User: The site on this target, a glutaredoxin from Francisella, features a phenylalanine among helical residues, with methionines and polar side chains nearby. How does a nanobody engage it?

Target sequence: MKIEIFTRDGCPFCDMAVDMFKQNGIEFKETVLNDPIKRQEFYDQMNQDKRIQSNVRTVPQIFIDDEHIGGFSDLSKRSNEFFK

Starting nanobody: QVQLVESGGGSVQAGGSLRLSCAASGQTSEVKIFGWFRQAPGKEREGVAALLPDARLTYYADSVKGRFTVSLDNAKNTVYLQMNSLKPEDTALYYCAAVREYTPKFLSESGYNYWGQGTQVTVSA

The two are predicted to dock like this:
């Protein structure tokens, strides 16, 4: 299972997600989008994908096996699919 | 509404173990985070552990990591705190807490809406 998370500094839900992954021994790849220009480019790319909400404007954004899950609450709603 | 009742507190010698229970009732399926807190005499109440039942994720304060384990028995709607290798500094009134929304404040008492009455844990040298 491949987990990718896109974050920025100063994001409490990003910190929560990352800390939870670390403490529970869950491997993940973090991409930190502190540059506002690169962060906006990320949102623009995501919003062009029909599988994703047309309205992605926030971090964290989580992918599992290349599927876009969404934020931490979206992951938590589907957690029984991924974490046993 | 969620009601929480703690039990299992008591006195043990340092190095001992205790298991606390938190019986949850009411709208328990809507709980997003359960937390354990403690308050030692003369100190502010501090977060000890959190459990996210839907995500099956846990989180521990550094002071208890590796010694305490939080778990949930869905069939009994009961959250447990297994406390091993107890130290005198673990002496406190222990509280179970719950909240029906996700919050990054999962070890802060301000992140929780439902509280039990507490159960006393005393660890003697």

Expert: That phenylalanine is the target's F72, and the binder's L52, L57 and Y102 all lie against it. CDR2 also reaches the target's M20, N24 and S79, while CDR3 covers P12, F13 and M16. Numbering runs sequentially along each chain and follows no antibody scheme. Every structure and outcome here is a computed prediction, and none is a laboratory measurement.

User: With that design as the baseline, what does T58I do? The binder's T58, in CDR2, hydrogen bonds to the target's N24 through both backbone and side chain.

Expert: Predicted affinity falls. The mutant cannot be placed reliably on the target, so there are no new contacts to read. Isoleucine is larger than threonine as well as nonpolar, and the extra bulk may fit poorly beside N24.

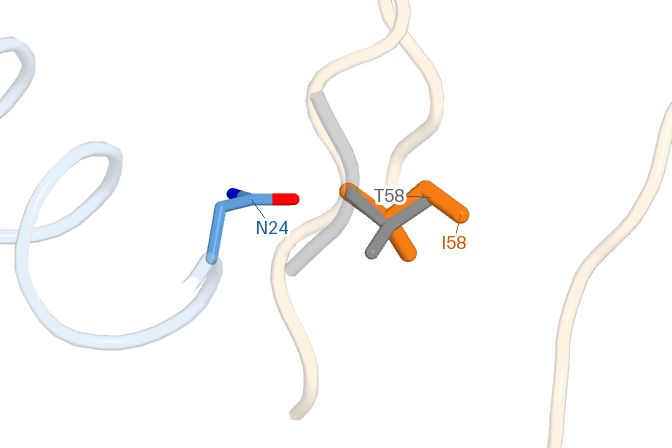
T58I beside N24, with the old side chain in gray, the new one in orange and the target in blue. Only one of the repeated predictions is pictured each time, with dashes for its possible hydrogen bonds; the text goes by what most predictions agree on, which may be fewer bonds.

User: How about L57D? This CDR2 leucine rests against the target's M20, N24 and F72.

Expert: The replacement is predicted to be deleterious, and no dependable binding arrangement emerges. Aspartate would bring a charge into a largely greasy patch, probably shedding water without gaining a partner in return.

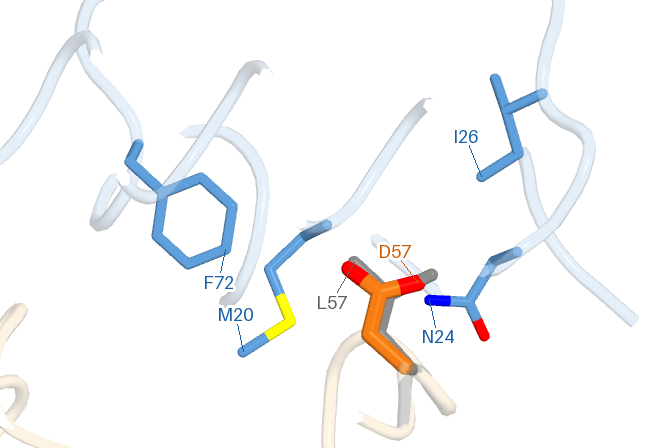
L57D laid onto the earlier design's pose, with the target's M20, N24, I26 and F72.

User: In CDR3, T103 only grazes the target's F13 and M16. What happens with T103L?

Expert: It comes out behind in the prediction, with its position on the target uncertain. Leucine might seem a natural partner for those hydrophobic neighbors, but it may need more room than the loop offers. The old contacts are too faint to settle the cause.

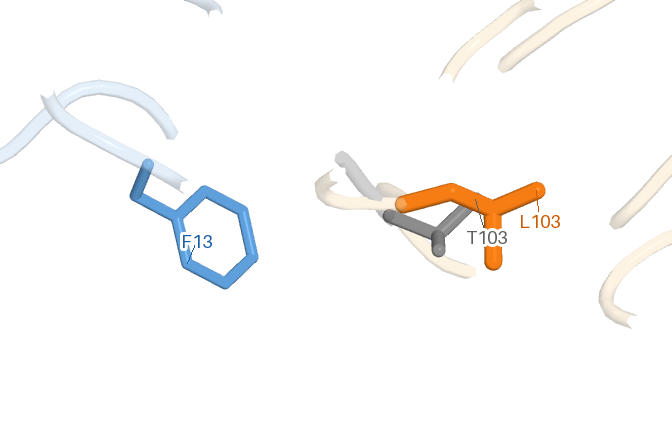
T103L laid onto the earlier design's pose, near the target's F13.

User: And Y59T, at the CDR2 tyrosine that lies along the target's D19, M20 and Q23?

Expert: Predicted binding is reduced, and the complex has no well-defined arrangement. Threonine keeps a hydroxyl but lacks the ring's breadth and reach, so it probably cannot cover the same stretch of helix.

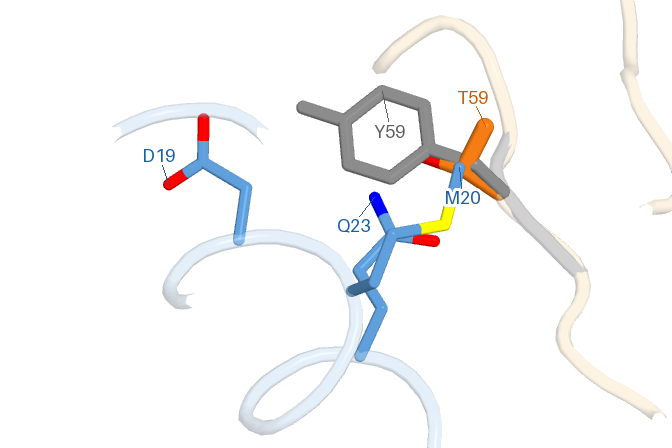
Y59T laid onto the earlier design's pose, with the target's D19, M20 and Q23.

User: What does L57P make of the leucine's contacts with the target's M20, N24 and F72?

Expert: Predicted affinity falls, and the mutant finds no convincing placement. Proline is nonpolar, but it is short and constrains the backbone. It may fail to reach the patch, distort CDR2, or both.

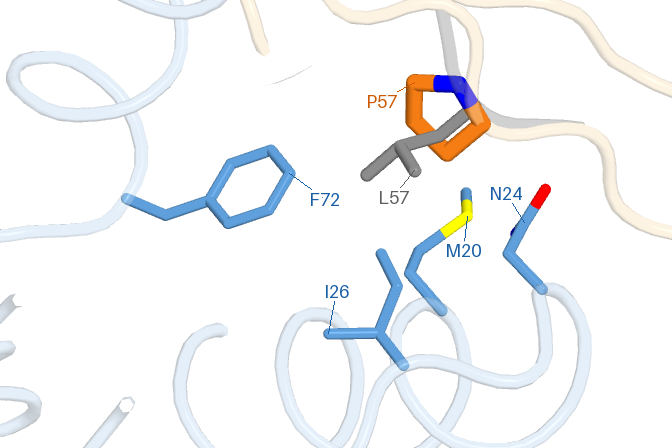
L57P laid onto the earlier design's pose, with the target's M20, N24, I26 and F72.

User: How does L57I fare against those same target residues?

Expert: Predicted binding is essentially unchanged, so the baseline keeps leucine. I57 still meets M20 and N24 but trades F72 for F83 as the nanobody shifts. The binder's L52 leaves M20 and F72, and its D54 loses a backbone hydrogen bond to S79, while A55, Y102 and P104 pick up S79, K77 and F72, respectively. Taken together, the replacements at 57 suggest a need for a hydrophobic side chain of about leucine's size, with some freedom in shape.

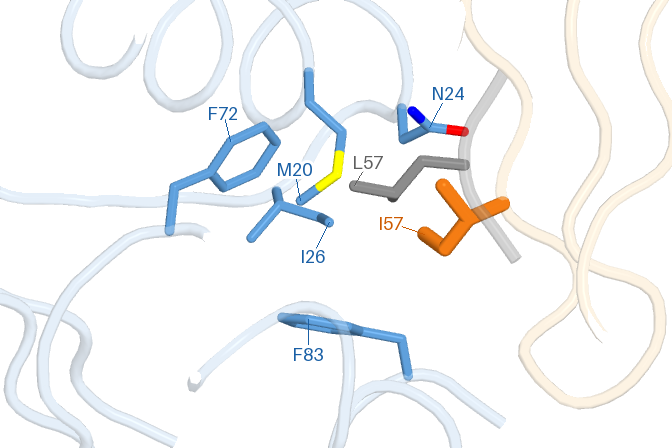
L57I with the target's M20, N24, I26, F72 and F83.

User: What about T58V, at the threonine that hydrogen bonds to the target's N24?

Expert: This one is predicted to be neutral, and threonine stays. V58 keeps the backbone bond to N24 and gives up the side-chain one. The binder shifts, bringing A55 against S79 and both A55 and L57 against F83, while L52 and D54 lose their contacts. The hydroxyl therefore looks dispensable. Valine is close to threonine in size, which points to bulk as isoleucine's likely problem.

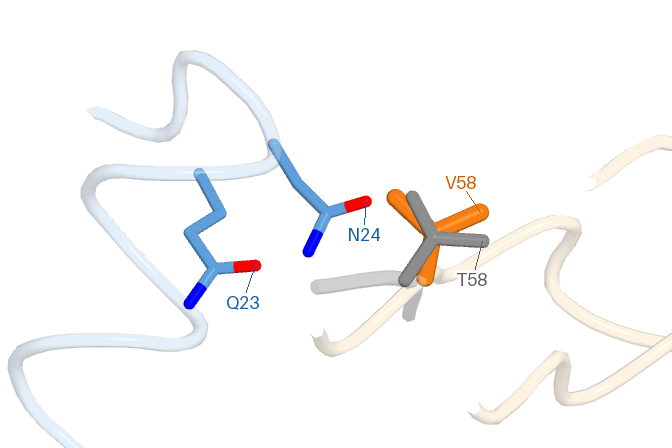
T58V beside the target's Q23 and N24.

User: The binder's A55, in CDR2, touches the target's S76 and makes a backbone hydrogen bond to S79. What is the prediction for A55P?

Expert: The mutant comes out behind, with no trustworthy placement. Proline has no amide hydrogen and restricts backbone angles, either of which could upset a loop that meets the target through its main chain.

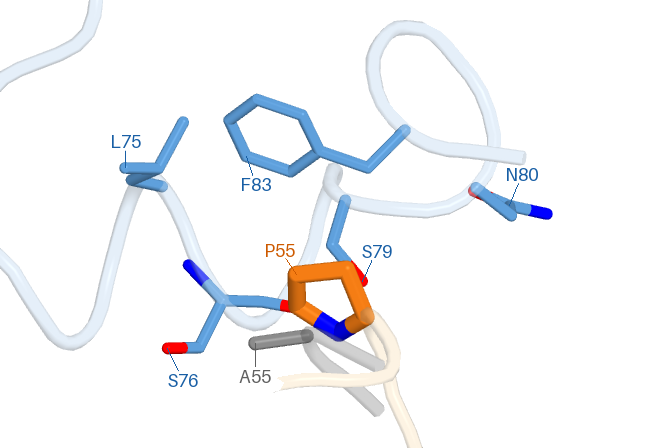
A55P laid onto the earlier design's pose, with the target's L75, S76, S79, N80 and F83.

User: And A55Y, at that same alanine beside S76 and S79?

Expert: Predicted binding is reduced, and where the nanobody sits is left unresolved. Alanine lets the loop approach the target's helix closely, and a large aromatic ring may hold the two apart.

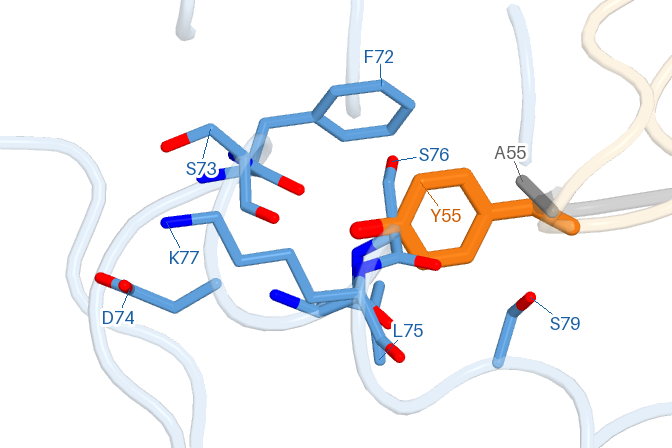
A55Y laid onto the earlier design's pose, with the target's F72, S73, D74, L75, S76, K77 and S79.

User: P104 in CDR3 sits against the target's P12 and F13. What does P104S do?

Expert: Predicted affinity holds about level, and the baseline retains proline. In a shifted arrangement, S104 keeps F13 and exchanges P12 for F72. The binder's A55 moves from S76 to S79, L57 gains F83, and Y60 settles against Q23. Meanwhile L52 leaves F72 and D54 loses its bond to S79. The proline ring seems optional, perhaps because another small residue can occupy the spot.

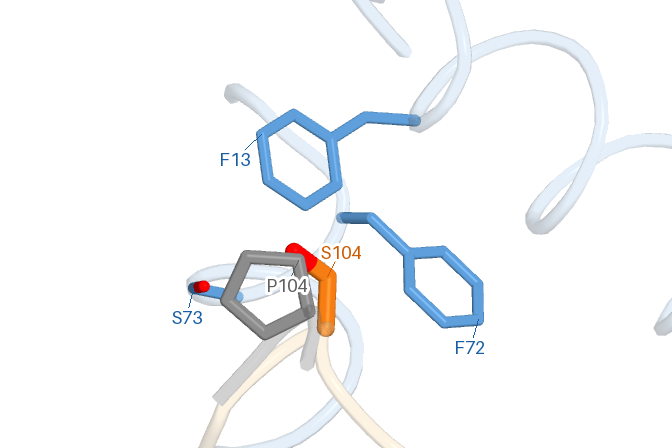
P104S with the old binder laid onto the new pose, showing the target's F13, F72 and S73.

User: What happens when A55R replaces the alanine that meets the target's S76 and S79?

Expert: Arginine is predicted to be deleterious, and the modelled complex is too uncertain to yield contacts. Its charge may be unwelcome near the target's K77 and R78. However, proline, tyrosine and arginine all fare worse despite their different chemistry, so the simpler inference is that this position needs something small that leaves the backbone undisturbed.

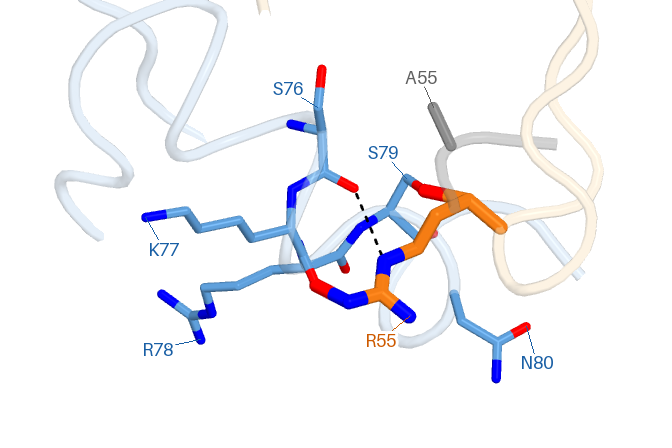
A55R with the target's S76, K77, R78, S79 and N80.

User: How about T103S, where threonine just brushes the target's F13 and M16?

Expert: The prediction puts it about even with the baseline, which stays as it is. S103 makes no lasting contact with the target. The binder shifts, so that A55, L57 and Y60 gain contact with S79, F83 and Q23, respectively, as L52 and D54 lose theirs. With serine tolerated and leucine disfavored, position 103 seems to suit a small polar residue that need not touch the target.

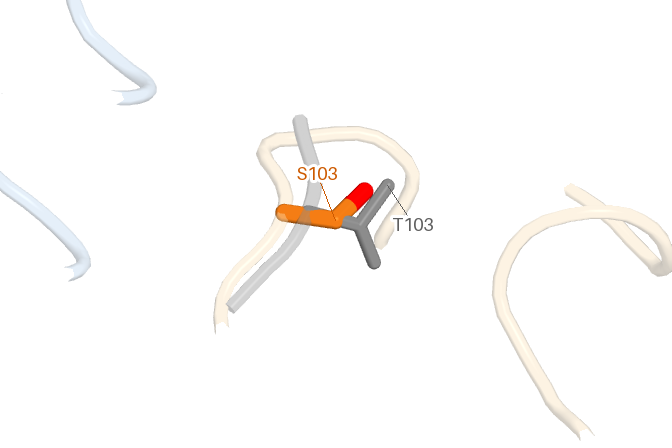
T103S with the old binder laid onto the new pose, and no target residue close enough to be drawn.

User: K32 in CDR1 has no consistent contact with the target. What does K32E do?

Expert: Predicted affinity rises sharply, and this mutant becomes the baseline. E32 makes no consistent contact either, but CDR2 engages differently. The binder's A55 moves from S76 to F72, and R56 lies against the target's F83 and hydrogen bonds to its backbone. L52 leaves M20 and F72. The charge reversal might alter loop conformation or longer-range electrostatics, but the contacts do not explain how it acts.

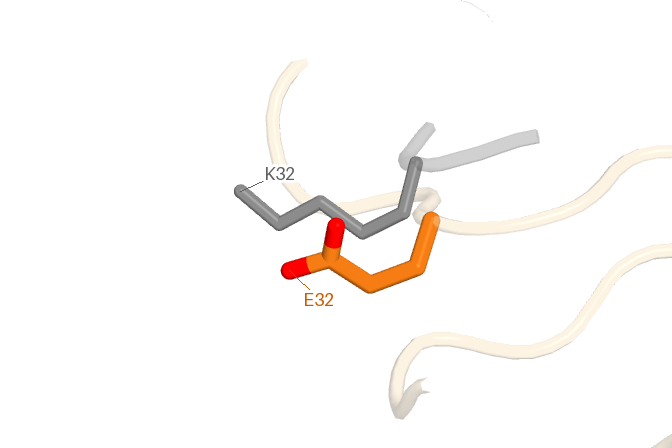
K32E, with no target residue close enough to be drawn.

User: In the baseline carrying E32, the binder's Y59 touches the target's D19 and hydrogen bonds to it. How does Y59R compare?

Expert: It comes out behind in the prediction. R59 does form a salt bridge with D19, while the binder's L52 regains F72 and R56 reaches K84. However, L57 loses both M20 and F72. An exposed charge pair, which competes with water, may be poor compensation for the tyrosine ring and that hydrophobic contact.

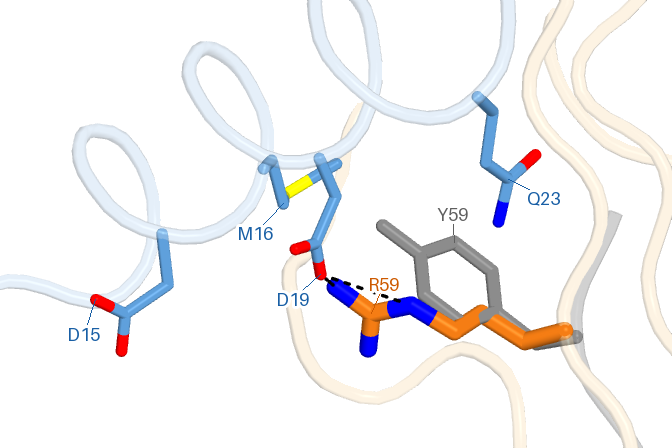
Y59R with the target's D15, M16, D19 and Q23.

User: And Y59P, at the same tyrosine bonded to D19?

Expert: Predicted affinity falls steeply, and no credible binding arrangement remains. Proline removes both the aromatic ring and the hydroxyl, and it may also disrupt the strand leading out of CDR2. Since threonine and arginine also fare worse, tyrosine's combination of a flat surface and a polar tip seems to matter.

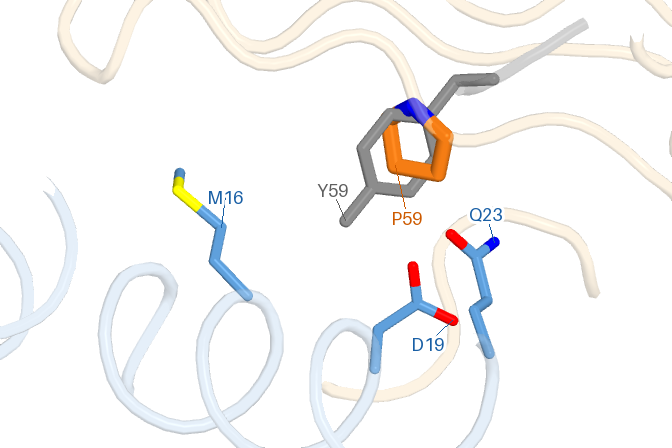
Y59P with the target's M16, D19 and Q23.

User: The binder's D54, in CDR2, makes a backbone hydrogen bond to the target's S79. What does D54G do?

Expert: Predicted binding is greatly improved, and the replacement joins E32 in the baseline. G54 keeps the same backbone bond, so the contacts alone do not account for the gain. Glycine may let the turn adopt a less strained shape, or it may help by removing a charge that has no partner on the target.

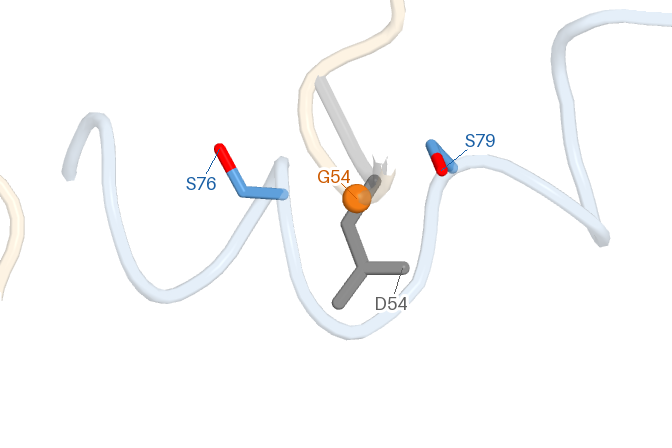
D54G beside the target's S76 and S79.

User: Which design is best overall, and what does this target want from a binder?

Expert: The best carries K32E and D54G. It comes out far ahead of the starting nanobody in the prediction, with a confidently modelled interface.

Final nanobody: QVQLVESGGGSVQAGGSLRLSCAASGQTSEVEIFGWFRQAPGKEREGVAALLPGARLTYYADSVKGRFTVSLDNAKNTVYLQMNSLKPEDTALYYCAAVREYTPKFLSESGYNYWGQGTQVTVSA

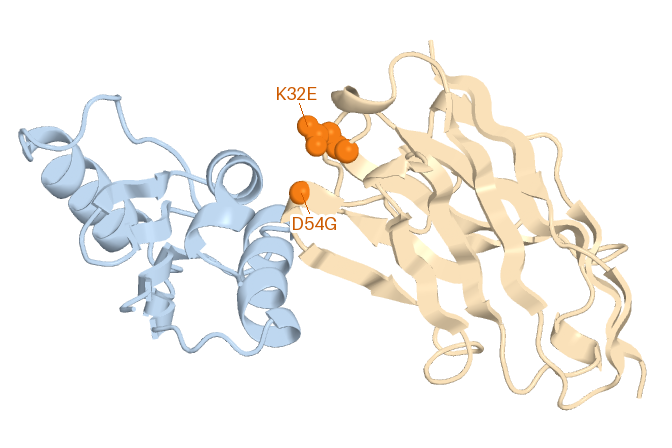
The whole final complex, with the target in pale blue, the binder in pale orange and side chains that differ from the start as orange spheres.

The predictions favor a hydrophobic center supplied by CDR2. The binder's L57 spans the target's M16, D19, M20, Q23 and F72, and the small A55 tucks against M20 and F72. Hydrogen bonds surround this center: the backbones of the binder's G54, R56 and T58 engage S79, N24 and Q23, respectively. R56 also bonds to N80 and the backbone of F83, and Y59 bonds to D19.

In CDR3, Y102 covers the target's F13, F72, S73 and S76, P104 meets P12 and F13, and F106 meets M16. The aromatic residues at 102 and 106 are never varied, so their importance is inferred from contacts alone.

On the binder, the predictions favor glutamate at 32, glycine at 54, alanine at 55, a leucine-sized hydrophobic residue at 57, tyrosine at 59, and compact side chains at 58, 103 and 104. They disfavor added bulk at 55, 58 and 103, aspartate at 57, proline at 55, 57 or 59, and giving up Y59 for a salt bridge.